# Side-chain swaps in a nanobody against a nucleotidyl transferase domain protein

The target is a polymerase nucleotidyl transferase domain-containing protein from Pseudomonadota.

Target sequence: MNRTEAINRLKQHADAVKDMGATALYLFGSTARNDARASSDLDLFIDYDPAKRFSLIDLVSIKQFLEENLAMTVDVTTRNSLHPMLRSDIEQSAVRVF

Starting nanobody, numbered sequentially: EVQLLESGGGEVQPGGSLRLSCAASGFTIEDNPMSWYRQAPGKQREWVSVIYRLGVTRYAESVKGRFTISRDNAKNTLYLQMSSLRAEDTAVYYCAKTGYFGNPEDDYWGQGTLVTVKP

In silico complex, binder last:
Amino acid sequence: MNRTEAINRLKQHADAVKDMGATALYLFGSTARNDARASSDLDLFIDYDPAKRFSLIDLVSIKQFLEENLAMTVDVTTRNSLHPMLRSDIEQSAVRVF
Amino acid sequence: EVQLLESGGGEVQPGGSLRLSCAASGFTIEDNPMSWYRQAPGKQREWVSVIYRLGVTRYAESVKGRFTISRDNAKNTLYLQMSSLRAEDTAVYYCAKTGYFGNPEDDYWGQGTLVTVKP
């Protein structure tokens, strides 16, 4: 799946993902660089409102919802859970979906 | 005032079915994420299922395929249809209004309804 296709398909589900607690959704990794192979996972991170309840249940809900609707493996994390050694590079290359 | 009242618990044989209900008042269930939790004797309360405002449902892996969360917005009532019940499903089941769109202090819980799956 190329970057443009990934962004378009993710946008189709934006309302549901926001409803589960995400205030922003970003695509990163090989798909964001247009370097994905057919077997590549879709790498995403989100922002959420820290003044509201957002739990691991909600994060897994977003992951599973997107896997079912995109028919591919999706990895979802939060901005703060990005590996510290990689965070700057990921944030620099990430593409904002919403 | 927010109130949640669970019902429908009871004794059932392994492989049996039950439907739990949660009558809500003081708020509109359609406007909130709603959840089921359970607590077995001597164990910590665990999440079972959630239905989000836009109708997306999710389940704990241990109950996926056997339990179905739903709601009747006209009756302001949340349901948990349980089937293929097992001894390990024995627990007090709680419905919850979580503070997803508000302060964490807005989390409300029902009193619980006991489900016993006989060996």

All structures and binding changes described here are computed predictions, not measurements.

## Step 1: I29V and Y100L

Relative to the starting design, the I29V/Y100L variant greatly improves predicted binding. In CDR3, Y100 only grazes target R53, whereas L100 makes a backbone hydrogen bond to it and packs against target I57. Neighboring F101 gains contacts with target K52 and D58, and P104 with target R53, so the smaller side chain may let the loop settle. Position 29 in CDR1 has no steady contact in either form, although its contribution is not isolated. This variant becomes the baseline.

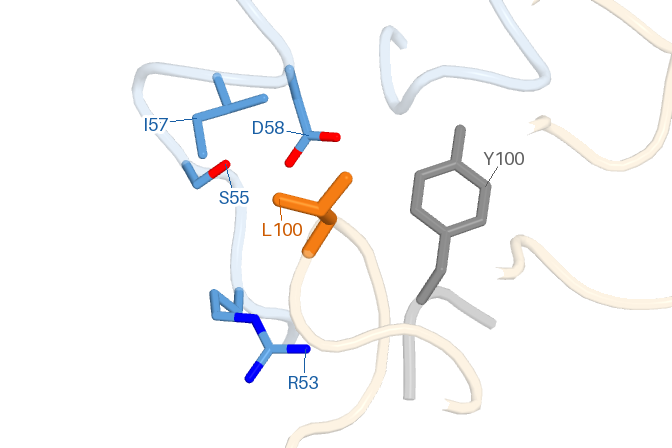
Y100L near target R53, I57 and D58, with the old side chain gray, the new one orange and target residues blue. In every panel, a dashed line is a polar contact in that particular model; the text goes by what most predictions agree on, which may be fewer bonds.

## Step 2: L100W, F101L and D107T

Against the target, the L100W/F101L/D107T form is predicted to perform far worse than the baseline. It has no reliable pose, so only the old contacts offer clues. Threonine cannot keep the salt bridge from D107 to target R53, and leucine may poorly replace the F101 ring against target M20, G21, K52 and D58. The swaps are dropped.

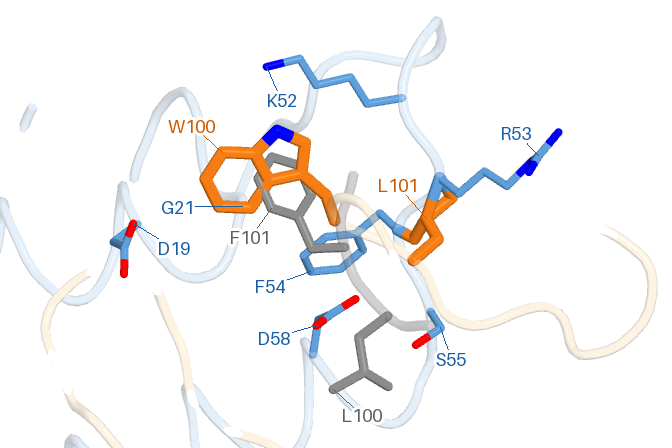
F101L and L100W beside target G21, K52, R53 and D58.

## Step 3: L54W, L100Y and G102Q

With L54W, L100Y and G102Q, the binder is expected to be much looser than the baseline, which stands. No dependable complex emerges. In the baseline, L54 of CDR2 rests on target D15 and D19, and G102 pairs its backbone with that of target R53. All three replacements add bulk, so crowding is a possible cause.

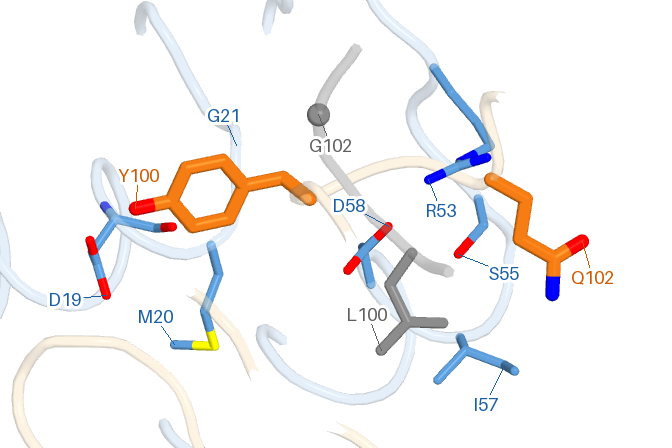
L100Y and G102Q beside target R53, I57 and D58.

## Step 4: L54A, F101L and G102S

The model here carries L54A, F101L and G102S, and the set appears to impair binding severely. A54 holds target D19 but no longer reaches D15. L101 gains a backbone bond to target R53, yet of the former packing keeps only target G21. S102 preserves its backbone bond, while L100 shifts from target R53 and I57 to D58. Thinner packing may explain the loss, and the baseline is retained.

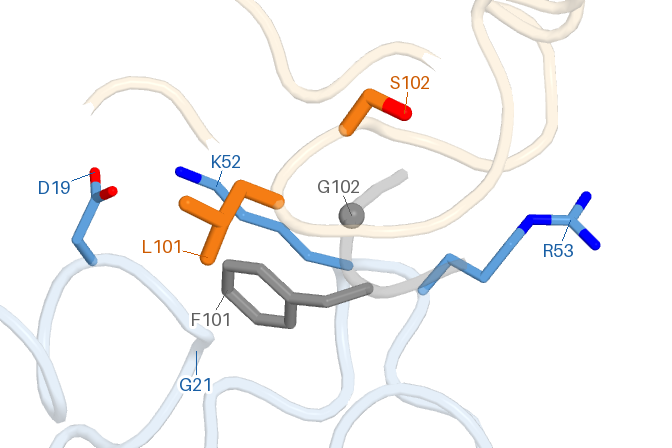
F101L and G102S near target G21, K52 and R53.

## Step 5: Y52K and D107Q

Once Y52K and D107Q are in the sequence, predicted affinity is far lower. Y52 in CDR2 packs against target M20 and S61 and hydrogen-bonds to target D58 and S61, a combination that flexible lysine is unlikely to reproduce. Glutamine also removes the charge that pairs with target R53. The variant cannot be placed with confidence and is set aside.

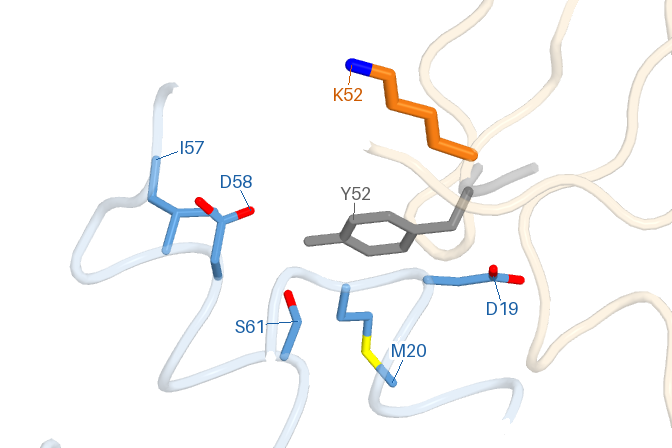
Y52K among target M20, D58 and S61.

## Step 6: R58Y, G99W and F101L

The predicted effect of R58Y, G99W and F101L is to reduce binding sharply. In CDR2, Y58 adds packing on target V60 but gives up the arginine's hydrogen bond to target Q64 and salt bridge to E68. W99, despite its size, only brushes target R53. L101 packs against target M20 alone, and L100 loses its backbone bond. None of these swaps is kept.

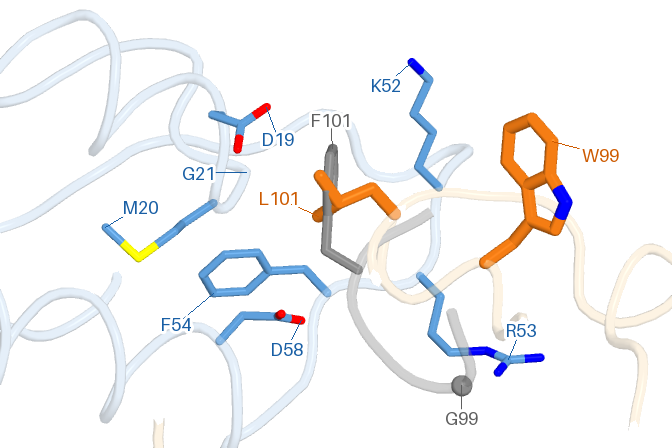
F101L and G99W near target M20, R53 and D58.

## Step 7: L100I and G102K

The L100I/G102K form performs far worse than the baseline in the prediction. I100 packs against target K52 instead of I57, and the backbone at 102 pairs with target A51 instead of R53. F101 loses its contacts with target M20 and G21 and its bond to D58. The loop seems to slip along the target, and the baseline stays.

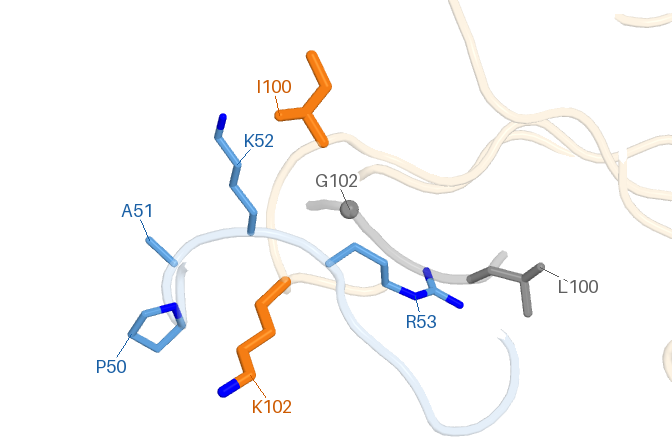
L100I and G102K alongside target A51, K52 and R53.

## Step 8: Y52F, L54R and L100Y

A binder carrying Y52F, L54R and L100Y is computed to be much looser than the baseline. Its pose is uncertain. Phenylalanine lacks the hydroxyl that likely bonds Y52 to target D58 and S61, and arginine at 54 does not rescue the set despite the nearby acidic target D15 and D19. The variant is discarded.

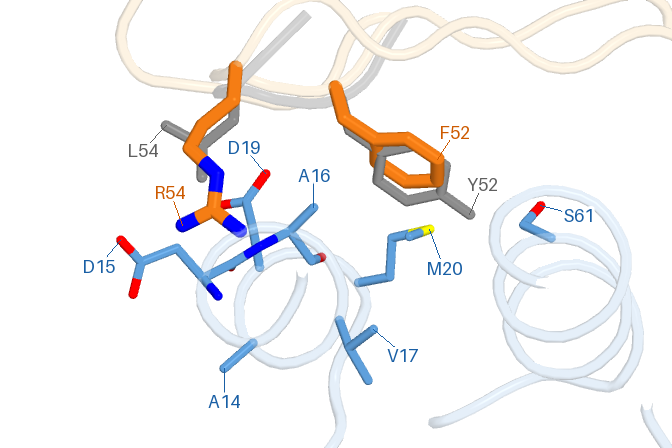
Y52F and L54R near target D15, D19, M20 and S61.

## Step 9: R58Y, F101E and G102D

Modeled together, R58Y, F101E and G102D appear to impair binding. Y58 again trades polar bonds for packing, and neither E101 nor D102 holds a steady contact, perhaps because target D19 and D58 repel them. New contacts from L54 to target A16 and from T57 to target Q64 do not appear to compensate. The baseline is unchanged.

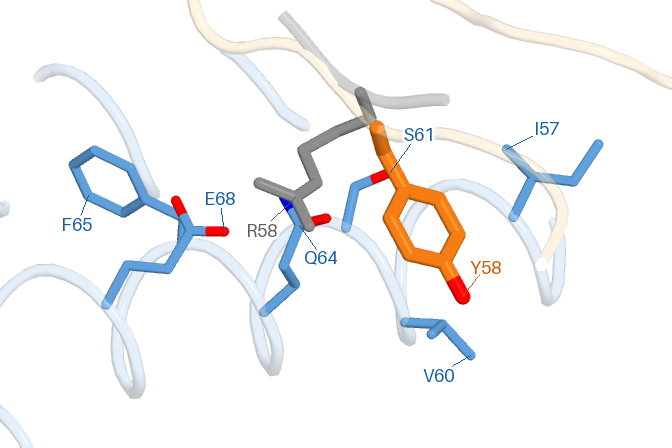
R58Y beside target V60, S61, Q64 and E68.

## Step 10: V56A, L100I and G102P

With V56A, L100I and G102P in place, affinity is expected to fall steeply. No trustworthy pose is found. Alanine probably covers less of target M20 and F65 than V56 in CDR2 does, and proline may disrupt backbone pairing with target R53, since it is rigid and lacks an amide hydrogen. These swaps are dropped.

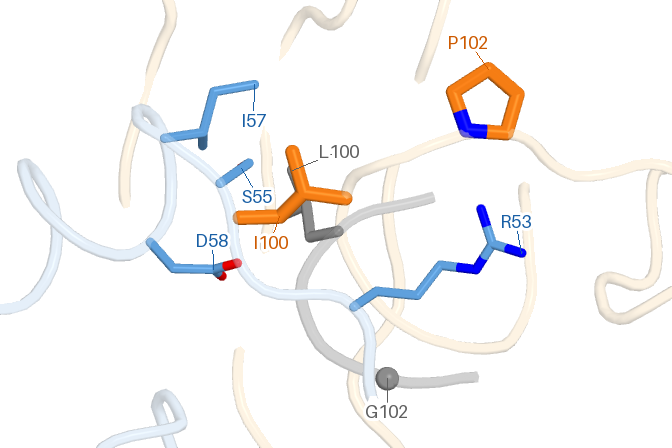
L100I and G102P near target R53, I57 and D58.

## Step 11: R58A, L100Y and F101Y

Relative to the baseline, R58A, L100Y and F101Y improve predicted binding. A58 touches only target S61, but W47 now packs against target V60, and both Y59 and binder K64 reach target Q64. Removing the long arginine may let this face approach the target helix. Y101 lies on target D19, M20 and G21, while Y100 barely reaches target R53, which G102 and P104 release. No swap can be credited alone, and all three enter the baseline.

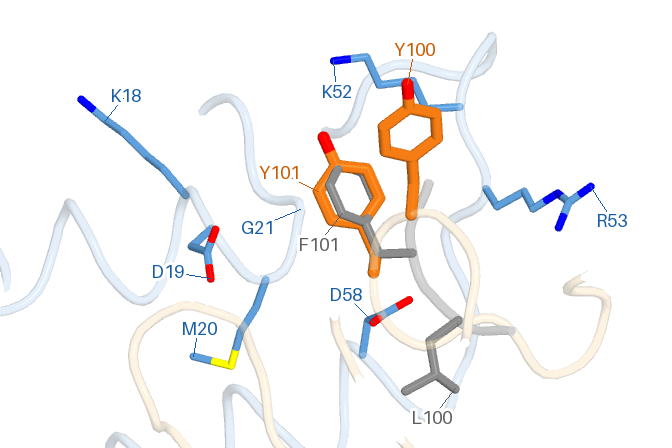
F101Y and L100Y near target D19, M20, G21 and R53.

## Step 12: Y52N, T57D and Y59V

The Y52N/T57D/Y59V form is predicted to fare far worse than the new baseline and yields no reliable complex. T57 only skims target Q64, and Y59 makes a backbone bond to it. Loss of the Y52 ring from target M20 and S61 is therefore the likeliest cause, though unproven. The baseline holds.

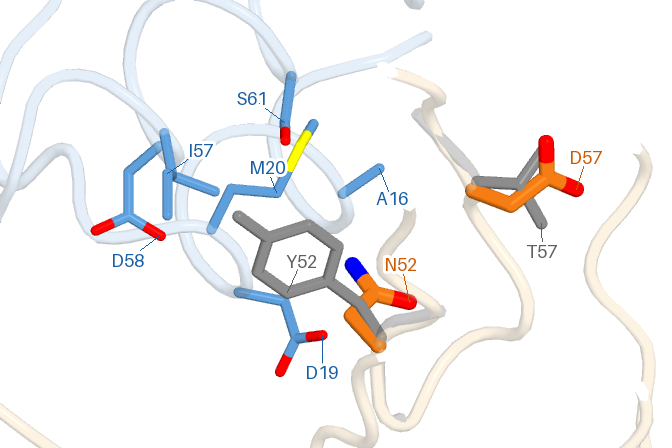
Y52N and T57D with target M20, D58 and S61.

## Step 13: T98K, G99E and Y101N

With T98K, G99E and Y101N, the binder is expected to be tighter than the baseline. T98 in CDR3 has no steady contact, whereas K98 forms a salt bridge with target D58, packs against target R53 and hydrogen-bonds to its backbone. E99 adds a backbone bond to target R53, P104 returns to that residue, and binder K64 pairs with target E68. These gains seem to outweigh the packing lost at N101, which only grazes target A51 and K52. The variant becomes the baseline.

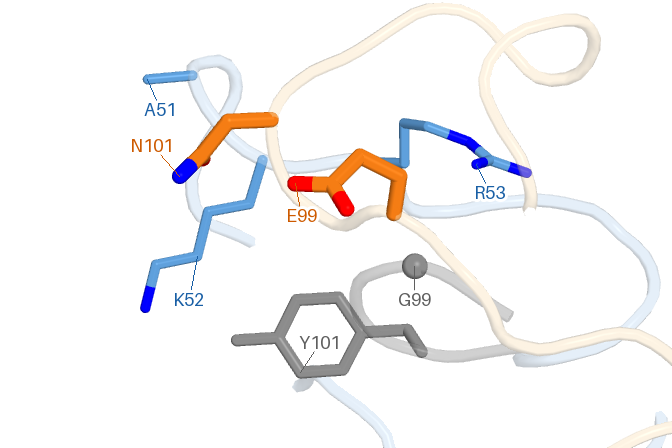
Y101N and G99E beside target A51, K52 and R53.

## Step 14: Y52R, K98T and P104S

This model contains Y52R, K98T and P104S, which appear to weaken binding greatly. R52 keeps target M20 and S61 and forms a salt bridge with D58, but T98 loses the lysine's bridge and nearly all contact with target R53. S104 packs where proline does. Elsewhere, L54 leaves target D15 and binder K64 loses target E68. The swaps are not adopted.

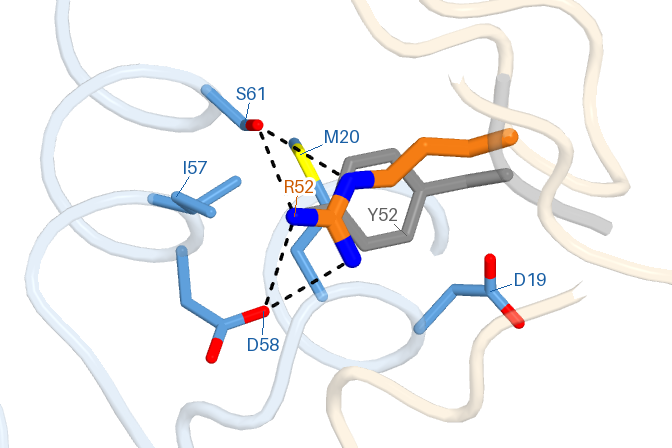
Y52R among target M20, D58 and S61.

## Step 15: L54H, Y59T and Y100E

Once L54H, Y59T and Y100E are introduced, computed affinity is much lower. H54 still packs against target D19 but loses the backbone bond to it and the contact with target D15. T59 and E100 preserve the backbone bonds to target Q64 and R53, respectively, so the contacts do not fully explain so large a drop. The baseline stands.

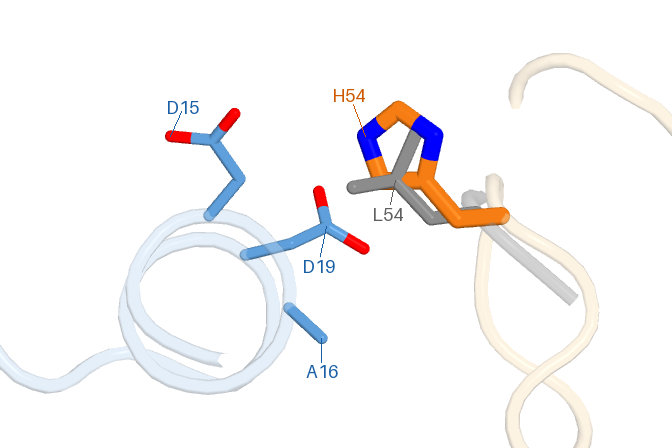
L54H beside target D15, A16 and D19.

## Step 16: Y52S and Y59T

The predicted effect of Y52S and Y59T is a large reduction in binding, and the pose is unresolved. Serine retains a hydroxyl but is probably too short to span target M20, D58 and S61. Y59T also appears in step 15 and may share responsibility. Neither swap is kept.

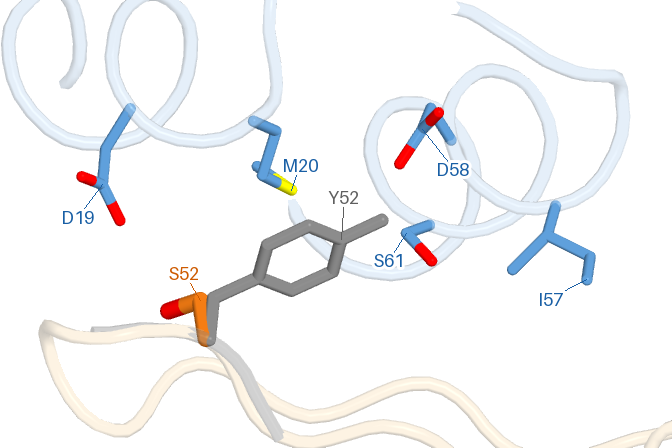
Y52S among target M20, D58 and S61.

## The resulting design and what the predictions favor

The best design comes from step 13 and is predicted to bind far better than the start, with a confidently modeled interface. It carries I29V, R58A, T98K, G99E and F101N, with position 100 back at tyrosine.

Final sequence: EVQLLESGGGEVQPGGSLRLSCAASGFTVEDNPMSWYRQAPGKQREWVSVIYRLGVTAYAESVKGRFTISRDNAKNTLYLQMSSLRAEDTAVYYCAKKEYNGNPEDDYWGQGTLVTVKP

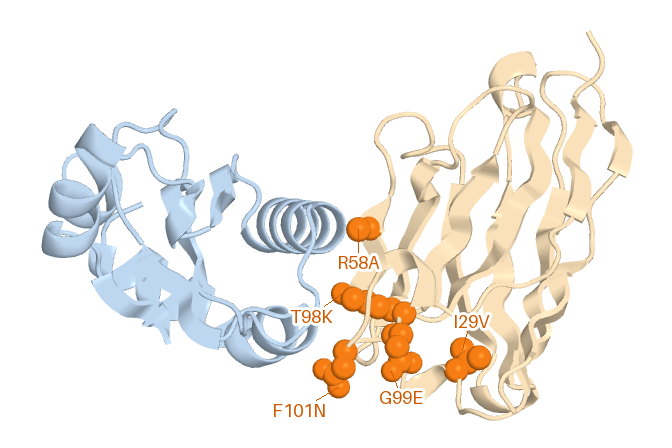
The final complex, with the target pale blue, the binder pale orange and side chains that differ from the start as orange spheres.

Against the target's helices, the predictions favor a CDR2 that mixes packing with polar bonds. Tyrosine at 52 serves target M20, D58 and S61, arginine at 53 pairs with target D19, leucine at 54 covers target D15 and D19, and valine at 56 covers target M20 and F65. A small residue at 58 accompanies added framework contacts, with W47 on target I57 and V60 and binder K64 on target Q64 and E68.

In CDR3, they favor complementary charges, with lysine at 98 for target D58 and aspartate at 107 for target R53. Backbone bonds from 99 and 100 and packing from P104 further hold that target arginine. Position 100 accepts leucine or tyrosine, and 101 can do without a ring when K98 and E99 are present.

The predictions disfavor replacing Y52, L54, Y59, G102 or D107, and placing tyrosine at 58, isoleucine at 100, or leucine or glutamate at 101. Each of these cautions rests on swaps made in combination.